# Substitutions in an antibody Fv against an Ogr/Delta-type zinc finger protein

The binder covers a surface of helices and connecting loops near the C-terminus of its target, a zinc finger Ogr/Delta-type domain-containing protein from Chroococcidiopsis. Every structure and outcome here is computed, and none is measured.

Target: MKQLFSSMTCCPYCGSPITLASAENIYGRKGFGRVWICTKYPDCDAYVGAHQNGSPKGSLANRQLREWRQAAHAAFDPVWQSGKMTRNAAYKWLSQQLGISKSQTHIAMFDLDRCRAVVELMQSYEKNEL

Starting design: VH: QVQLQESGPGLVKPSETLSLTCTVSGFSISFKAWHWVRQAPGKGLEWLGTIYGEGEAYYNTPFTSRLTISVDTSKNQFSLKLSSVTAADTAVYYCARPGLFGFDHWGQGTLVTVSS VL: EIVLTQSPDFQSVTPKEKVTITCRASQSVYNFLHWYQQKPDQSPKLLIKHASKLASGIPSRFSGSGSGTDFTLTINSLEAEDAATYYCQQTYDDPDTFGQGTKLEIK

Here is the predicted structure of the unmutated complex.
Amino acid sequence: MKQLFSSMTCCPYCGSPITLASAENIYGRKGFGRVWICTKYPDCDAYVGAHQNGSPKGSLANRQLREWRQAAHAAFDPVWQSGKMTRNAAYKWLSQQLGISKSQTHIAMFDLDRCRAVVELMQSYEKNEL
Amino acid sequence: QVQLQESGPGLVKPSETLSLTCTVSGFSISFKAWHWVRQAPGKGLEWLGTIYGEGEAYYNTPFTSRLTISVDTSKNQFSLKLSSVTAADTAVYYCARPGLFGFDHWGQGTLVTVSS
Amino acid sequence: EIVLTQSPDFQSVTPKEKVTITCRASQSVYNFLHWYQQKPDQSPKLLIKHASKLASGIPSRFSGSGSGTDFTLTINSLEAEDAATYYCQQTYDDPDTFGQGTKLEIK
Repeated sequence: MKQLFSSMTCCPYCGSPITLASAENIYGRKGFGRVWICTKYPDCDAYVGAHQNGSPKGSLANRQLREWRQAAHAAFDPVWQSGKMTRNAAYKWLSQQLGISKSQTHIAMFDLDRCRAVVELMQSYEKNEL
Repeated sequence: QVQLQESGPGLVKPSETLSLTCTVSGFSISFKAWHWVRQAPGKGLEWLGTIYGEGEAYYNTPFTSRLTISVDTSKNQFSLKLSSVTAADTAVYYCARPGLFGFDHWGQGTLVTVSS
Repeated sequence: EIVLTQSPDFQSVTPKEKVTITCRASQSVYNFLHWYQQKPDQSPKLLIKHASKLASGIPSRFSGSGSGTDFTLTINSLEAEDAATYYCQQTYDDPDTFGQGTKLEIK
């Protein structure tokens, strides 16, 4: 999380300024909170959700990366959402499989290659569970 | 095939630094975590710490002040240094890699004796 | 730190008998419990992973069961080559910990 603030002064895709704005700029209606968004949106479609205190939930992502992060979350999150283990323990396991330290193992920060690795890992995991 | 092999001096004097290297073949050390485990003569297994290919390491609490684990990706090796050793540090030292679950690959182990 | 307590510490057994070894965790480790076999002067060998999954190359007479805090390793029809020390290990939370070991000898 700390690395996000040091690197989020400009959009990683186009270099334009980024700003905190209402998510209605993306969804066309209220009720979705705020986002950190590229000021060239929608021509540059990079954004990331914000917490209530304004801190970013991850790094800015274009559509492709957002879709891959959603796929990685869909594959991985059931491991801990089922209540079978804590989120911290599941992320410890994930970090050990990917070779990424626990402090760097946050799907909201992953690039495309890491998101693909999560999806592939979870496919292998499911085969071994069945 | 994945193989792990420990190497280093088998005899270390008290108060000095124990230094071991694990050489990995058949798998890139940049992926997965890499572990050190030891076993004192006649005793059970004790996890010492873990390192990731990016260089960040985590240590078992009793060892945080004396243990350093490092990685050299160009040589596909990771290493252990344990400072200020005593006779209590005499053990067989193993390196290990996790599979999906559990440690599915272990080195053969190397005995390190701490004696004057 | 999660303490794993194995029972028994030692068992002398007759070939062809069914052997049961237990491992109790001081708190839930879910299914992050693994079993190893270690013969004298050898490295540990993974037998059972994730509570109940047989590791590659391990004979089907070995099986594991349990979840949470109570786990069992079973050897169905013991063979002479199974004389060894058996360890459970949890990888659920740091530090990784091992049980104290269960030594099996042949009568």

Numbering is sequential along each chain. Binder residues are marked VH or VL, and unmarked residues belong to the target. Each candidate modifies the working design, the best so far, and is compared with it.

1. VH Tyr52 hydrogen-bonds to Ser95 and lies against Gln96 and the Gly99–Ser101 loop, while the VL Thr91 backbone bonds to Lys92. Could VH Tyr52Asn/VL Thr91Gln weaken the interaction? Yes, it is predicted to weaken it greatly. The model finds no reliable binding position. Asparagine probably cannot replace the ring's broad contact, though either substitution could be responsible.

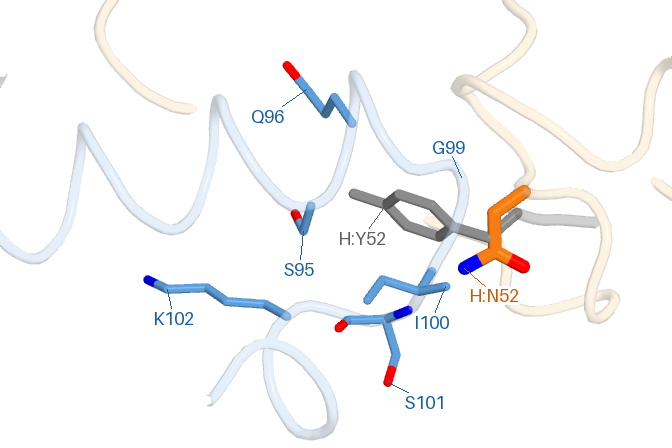
VH Tyr52Asn (old side chain gray, new orange) is shown with target Ser95, Gln96 and Gly99–Lys102 (blue). Throughout, dashed lines are the polar contacts of just the one model drawn; the text counts only contacts that most of the models share.

2. VH Glu54 touches Ile100 and bonds to Ser101; VH Leu100 touches Asn128 and bonds through its backbone to Trp93 and Gln97. Does VH Glu54Asp/VH Leu100Tyr leave binding unchanged? No, predicted binding goes up, and this becomes the working design. The tyrosine keeps the backbone bonds, rests against Leu121, Tyr125 and Glu129, and hydrogen-bonds to Ser124. The shorter aspartate holds Ser101 but leaves Ile100. Elsewhere, VL Lys49 gains a salt bridge to Glu129, and VH Tyr52 loses its Ser95 bond. Wider coverage of the C-terminal helix plausibly explains the gain, although neither substitution is tested alone.

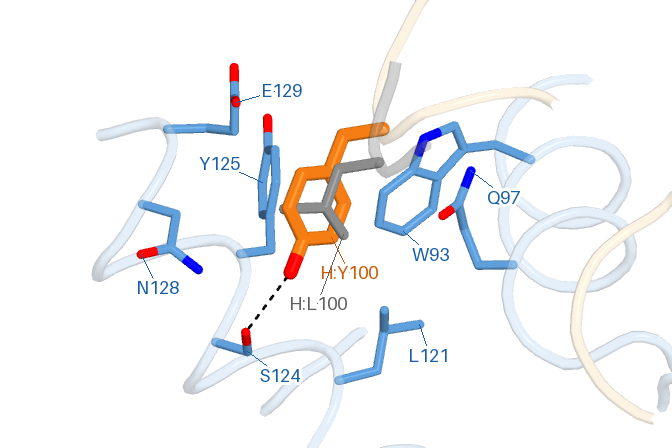
VH Leu100Tyr is shown with target Trp93, Leu121, Ser124, Tyr125 and Glu129.

3. VH Tyr100 now lies along that helix, and VL Tyr30 touches Met85 and Thr86. Would the VH Tyr100Lys/VL Tyr30Phe candidate be predicted to bind more weakly than the working design, or more strongly? Far more weakly, most likely. Its placement is uncertain. A flexible, charged lysine may suit Leu121 and Tyr125 poorly, though the lost VL hydroxyl could also matter.

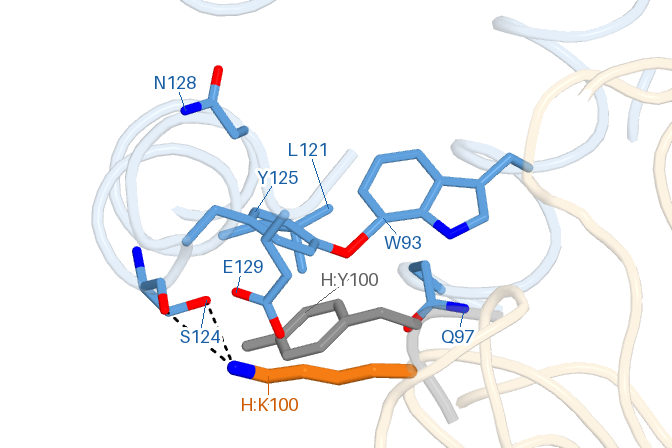
VH Tyr100Lys is shown with target Leu121, Ser124 and Tyr125.

4. VH Tyr52 covers the Gly99–Ser101 loop, while the backbones of VH Gly53 and VH Gly99 bond to target Gly99 and Gln97, respectively. Could VH Tyr52His/VH Gly53Tyr/VH Gly99Leu weaken the interaction? Yes, a severe weakening is predicted. No dependable complex emerges. Bulky replacements for the glycines may block the close approach that backbone bonds require.

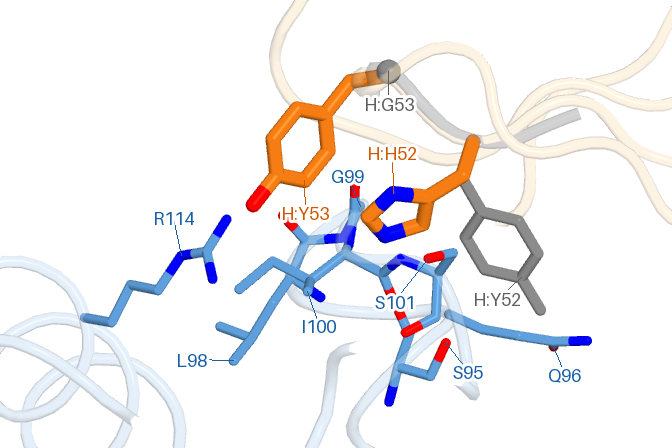
VH Tyr52His/VH Gly53Tyr is overlaid on the earlier design's pose, near target Ser95, Gln96 and Leu98–Ser101.

5. VH Asp54 bonds to Ser101, VH Tyr100 covers Leu121 and Tyr125, and VL Asp94 pairs with Lys92 and Lys102. Does VH Asp54His/VH Tyr100Asn/VL Asp94Glu leave binding unchanged? No, predicted binding drops sharply. The new contacts cannot be assigned, but losing an acid and an aromatic ring seems more disruptive than lengthening an acid.

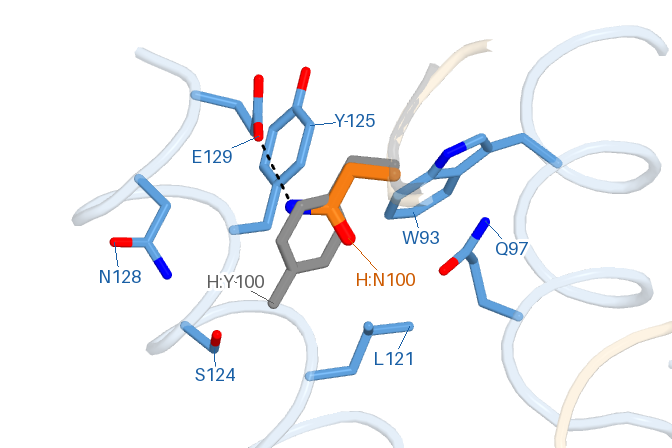
VH Tyr100Asn is shown with target Trp93, Leu121 and Tyr125.

6. VH Lys32 and the VH Gly99 backbone both bond to Gln97, and VL Phe32 touches Met85. Would the VH Lys32Tyr/VH Gly99Asn/VL Phe32Leu candidate be expected to bind more weakly or more strongly? Much more weakly, by prediction. The model cannot place it with confidence. Changing two partners of Gln97 together may upset the hydrogen bonding there.

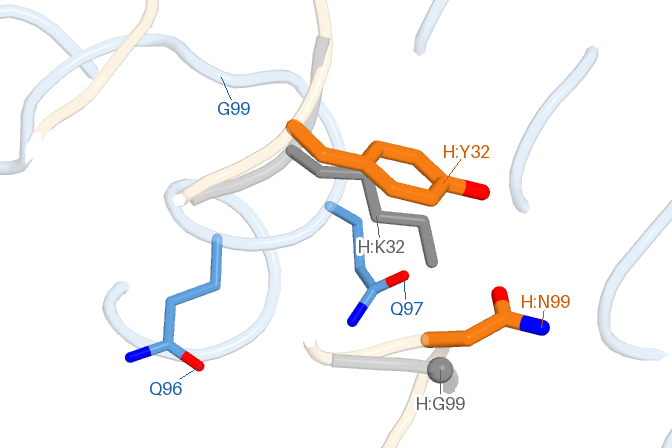
VH Lys32Tyr/VH Gly99Asn is overlaid on the earlier design's pose, near target Gln96, Gln97 and Gly99.

7. VH Pro98 only grazes Gln96, whereas VH Phe101 sits against Trp93 and Tyr125. Could VH Pro98Asn/VH Phe101Val weaken the interaction? Yes, the predicted loss is large. The binding geometry is unresolved. Valine may be too short to reach the aromatic pair, and removing proline may loosen CDR-H3.

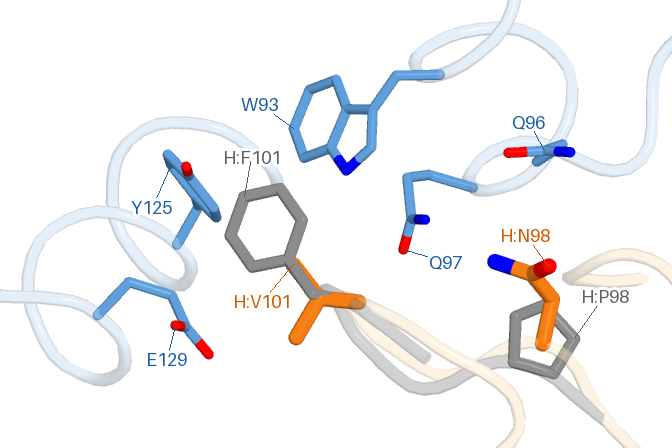
VH Pro98Asn/VH Phe101Val is shown with target Trp93, Gln96 and Tyr125.

8. VH Lys32 bonds to Gln97, VH Glu56 to Ser101 and Ser103, and VH Tyr100 to Ser124. Does VH Lys32Gly/VH Glu56Thr/VH Tyr100Val leave binding unchanged? No, computed binding falls steeply. There is no trustworthy structure to inspect, but all three side chains shrink and may fall short of their partners.

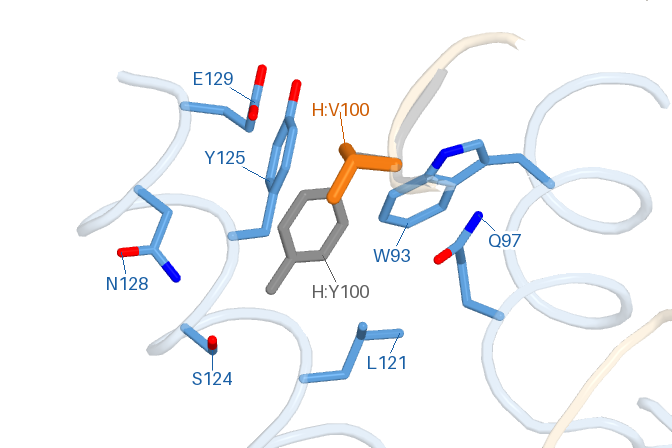
VH Tyr100Val is overlaid on the earlier design's pose, near target Leu121, Ser124 and Tyr125.

9. VH Phe31 brushes Leu98 and Gly99, VH Asp54 bonds to Ser101, and the framework residue VL Lys49 pairs with Glu129. Would the VH Phe31Thr/VH Asp54Ala/VL Lys49Asn candidate be predicted to bind more weakly or more strongly? Far more weakly, most likely. Its position on the target is unclear. An alanine side chain cannot hydrogen-bond and asparagine cannot form a salt bridge, so two polar anchors are probably lost together.

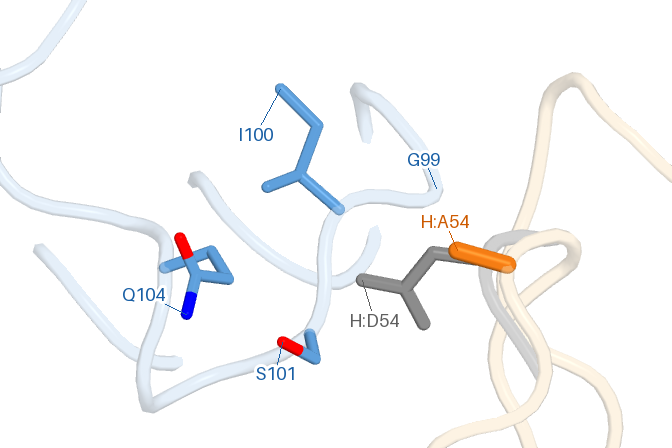
VH Asp54Ala is shown with target Gly99–Ser101 and Gln104.

10. VH Phe31 makes only glancing contact, VH Tyr58 touches Lys102 and bonds to its backbone, and VL Asp94 pairs with Lys92 and Lys102. Could VH Phe31Lys/VH Tyr58Asp/VL Asp94Glu weaken the interaction? Unlikely; it is predicted to strengthen it, and all three substitutions are carried forward. VH Asp58 forms a salt bridge with Lys102, VL Glu94 keeps only its Lys102 bridge, and VH Lys31 remains peripheral. VH His35 and VH Tyr52 gain bonds to Gln96, though the tyrosine loses its packing there and VH Lys32 loses its backbone bond to Gln97. Extra negative charge beside Lys102 is a plausible cause, but is not isolated.

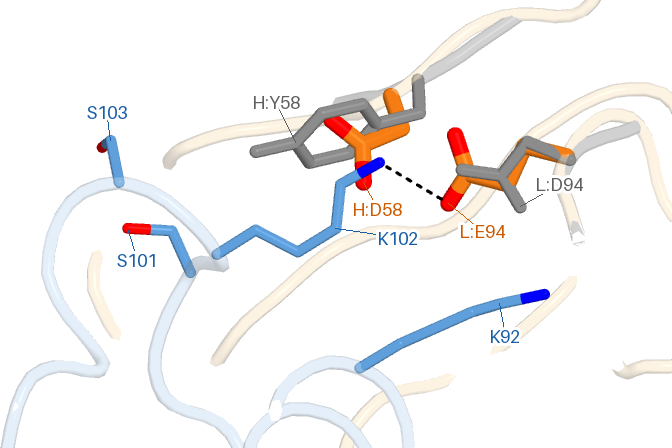
VH Tyr58Asp/VL Asp94Glu is shown with target Lys92 and Ser101–Ser103.

11. VH Tyr52 touches Ser95 and Gly99–Ser101 and bonds to Gln96; VH Tyr100 contacts Ser124, Tyr125 and Glu129. Does VH Tyr52Trp/VH Tyr100Ser leave binding unchanged? No, predicted binding goes down. Tryptophan adds bonds to Ser95 and the Ile100 backbone and reaches Lys102, but serine keeps only the backbone bond to Trp93. The Gln96 bonds from VH positions 35 and 52 also disappear. These losses apparently outweigh the larger ring's contacts.

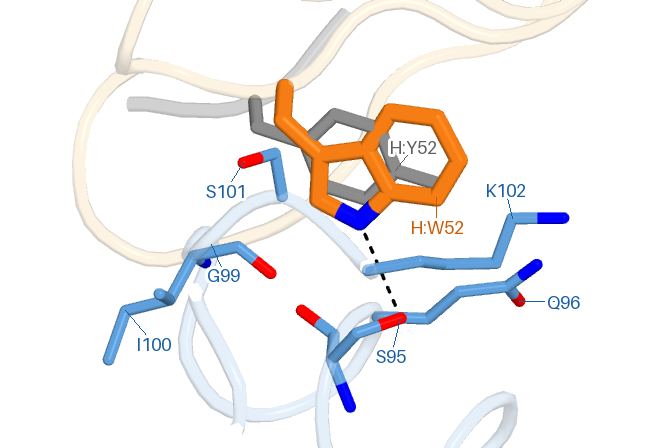
VH Tyr52Trp is shown with target Ser95, Gln96 and Gly99–Lys102.

12. VH Tyr100 rests on Tyr125 and Glu129, VL Lys53 bonds to the Glu129 backbone, and VL Tyr92 touches Ala89. Would the VH Tyr100Pro/VL Lys53Ser/VL Tyr92Phe candidate be predicted to bind more weakly or more strongly? Much weaker binding is expected. Proline stays by Trp93 and touches Leu130 but gives up Ser124, Tyr125 and Glu129. VL Ser53 finds no lasting partner, and VL Lys49 loses its salt bridge, while VL Phe92 still meets Ala89. The damage therefore seems to center on the C-terminal helix.

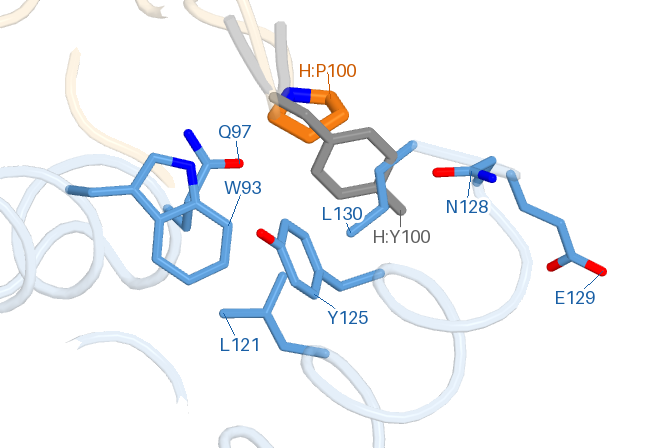
VH Tyr100Pro is shown with target Trp93, Tyr125, Glu129 and Leu130.

13. VH Asp54 bonds to Ser101, VL Phe32 touches Met85, and VL Glu94 pairs with Lys102. Could VH Asp54Glu/VL Phe32Leu/VL Glu94Asp weaken the interaction? Unlikely; modelled binding strengthens, and this becomes the working design. Both acids return to their starting identities: VH Glu54 holds Ser101 while reaching Ile100 and Gln104, and VL Asp94 bridges both Lys92 and Lys102. VL Leu32 retains Met85, and VL Tyr92 adds Thr86. Better-matched acid lengths may explain the gain, even though VH Tyr52 lets go of Ser95 and Gln96, and VH Tyr100 of Ser124.

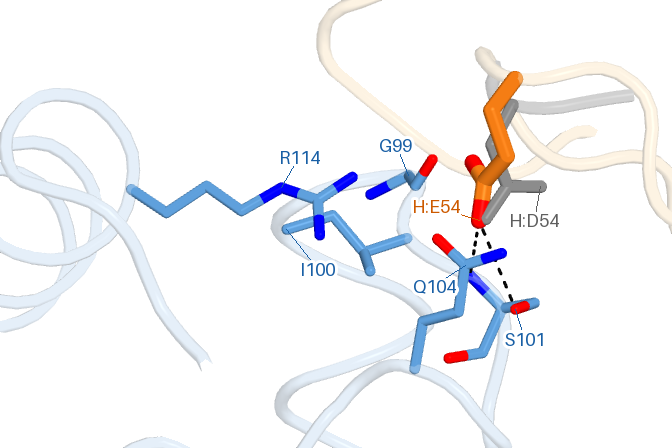
VH Asp54Glu is shown with target Ile100, Ser101 and Gln104.

14. VH Tyr52 covers Gly99–Ser101, VH Glu54 contacts Ile100, Ser101 and Gln104, and VH Tyr100 lies on Leu121, Tyr125 and Glu129. Does VH Tyr52Trp/VH Glu54Asp/VH Tyr100Ala leave binding unchanged? No, predicted binding goes far down. Tryptophan again adds bonds and VH Phe101 reaches Leu130, but aspartate holds only Ser101, and alanine's packing is limited to Tyr125. The VH His35 bond to Gln96 and the VL Lys53 bridge to Glu129 are lost. As in candidate 11, gains at the loop seem unable to offset losses elsewhere.

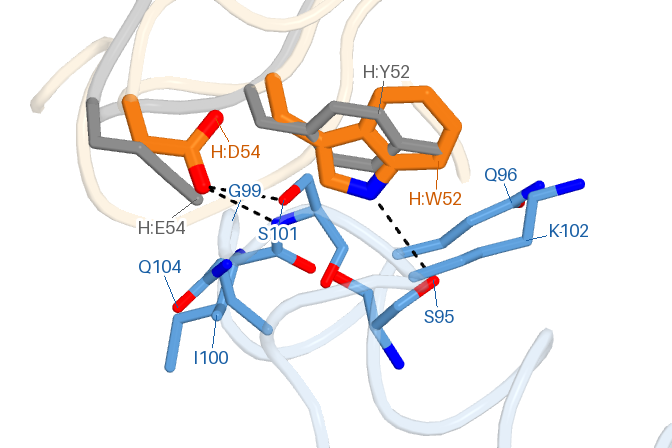
VH Tyr52Trp/VH Glu54Asp is shown with target Ser95, Gly99–Lys102 and Gln104.

Candidate 13 is the best overall and is predicted to bind far better than the starting design, from which it differs by VH Phe31Lys/VH Tyr58Asp/VH Leu100Tyr/VL Phe32Leu.

Final design: VH: QVQLQESGPGLVKPSETLSLTCTVSGFSISKKAWHWVRQAPGKGLEWLGTIYGEGEADYNTPFTSRLTISVDTSKNQFSLKLSSVTAADTAVYYCARPGYFGFDHWGQGTLVTVSS VL: EIVLTQSPDFQSVTPKEKVTITCRASQSVYNLLHWYQQKPDQSPKLLIKHASKLASGIPSRFSGSGSGTDFTLTINSLEAEDAATYYCQQTYDDPDTFGQGTKLEIK

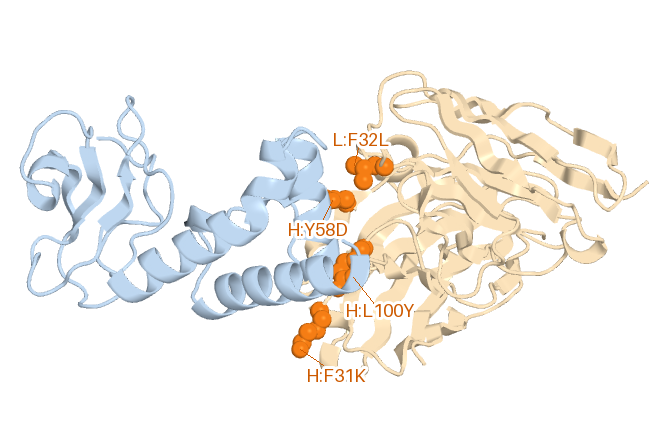
The final complex shows the target in pale blue, the binder in pale orange, and side chains that differ from the start as orange spheres.

Because substitutions always come in groups, the preferences at single positions are inferences. On the C-terminal helix, the predictions favor aromatic rings at VH Tyr100 and VH Phe101, with VL Lys49 and VL Lys53 beside Glu129. Along Gly99–Ser103, they favor VH Tyr52 and hydrogen-bonding acids at VH 54 and 56. Lys92 and Lys102 are best met by aspartates at VH 58, VL 94 and VL 96, while Met85 accepts phenylalanine or leucine at VL 32. VH Lys32, VH Ala33 and VH His35 supply hydrogen bonds to Gln96 and Gln97.

The predictions disfavor candidates that add side chains at VH Gly53 or VH Gly99, strip away the charged anchors, or trade VH Tyr100 for a small or charged residue.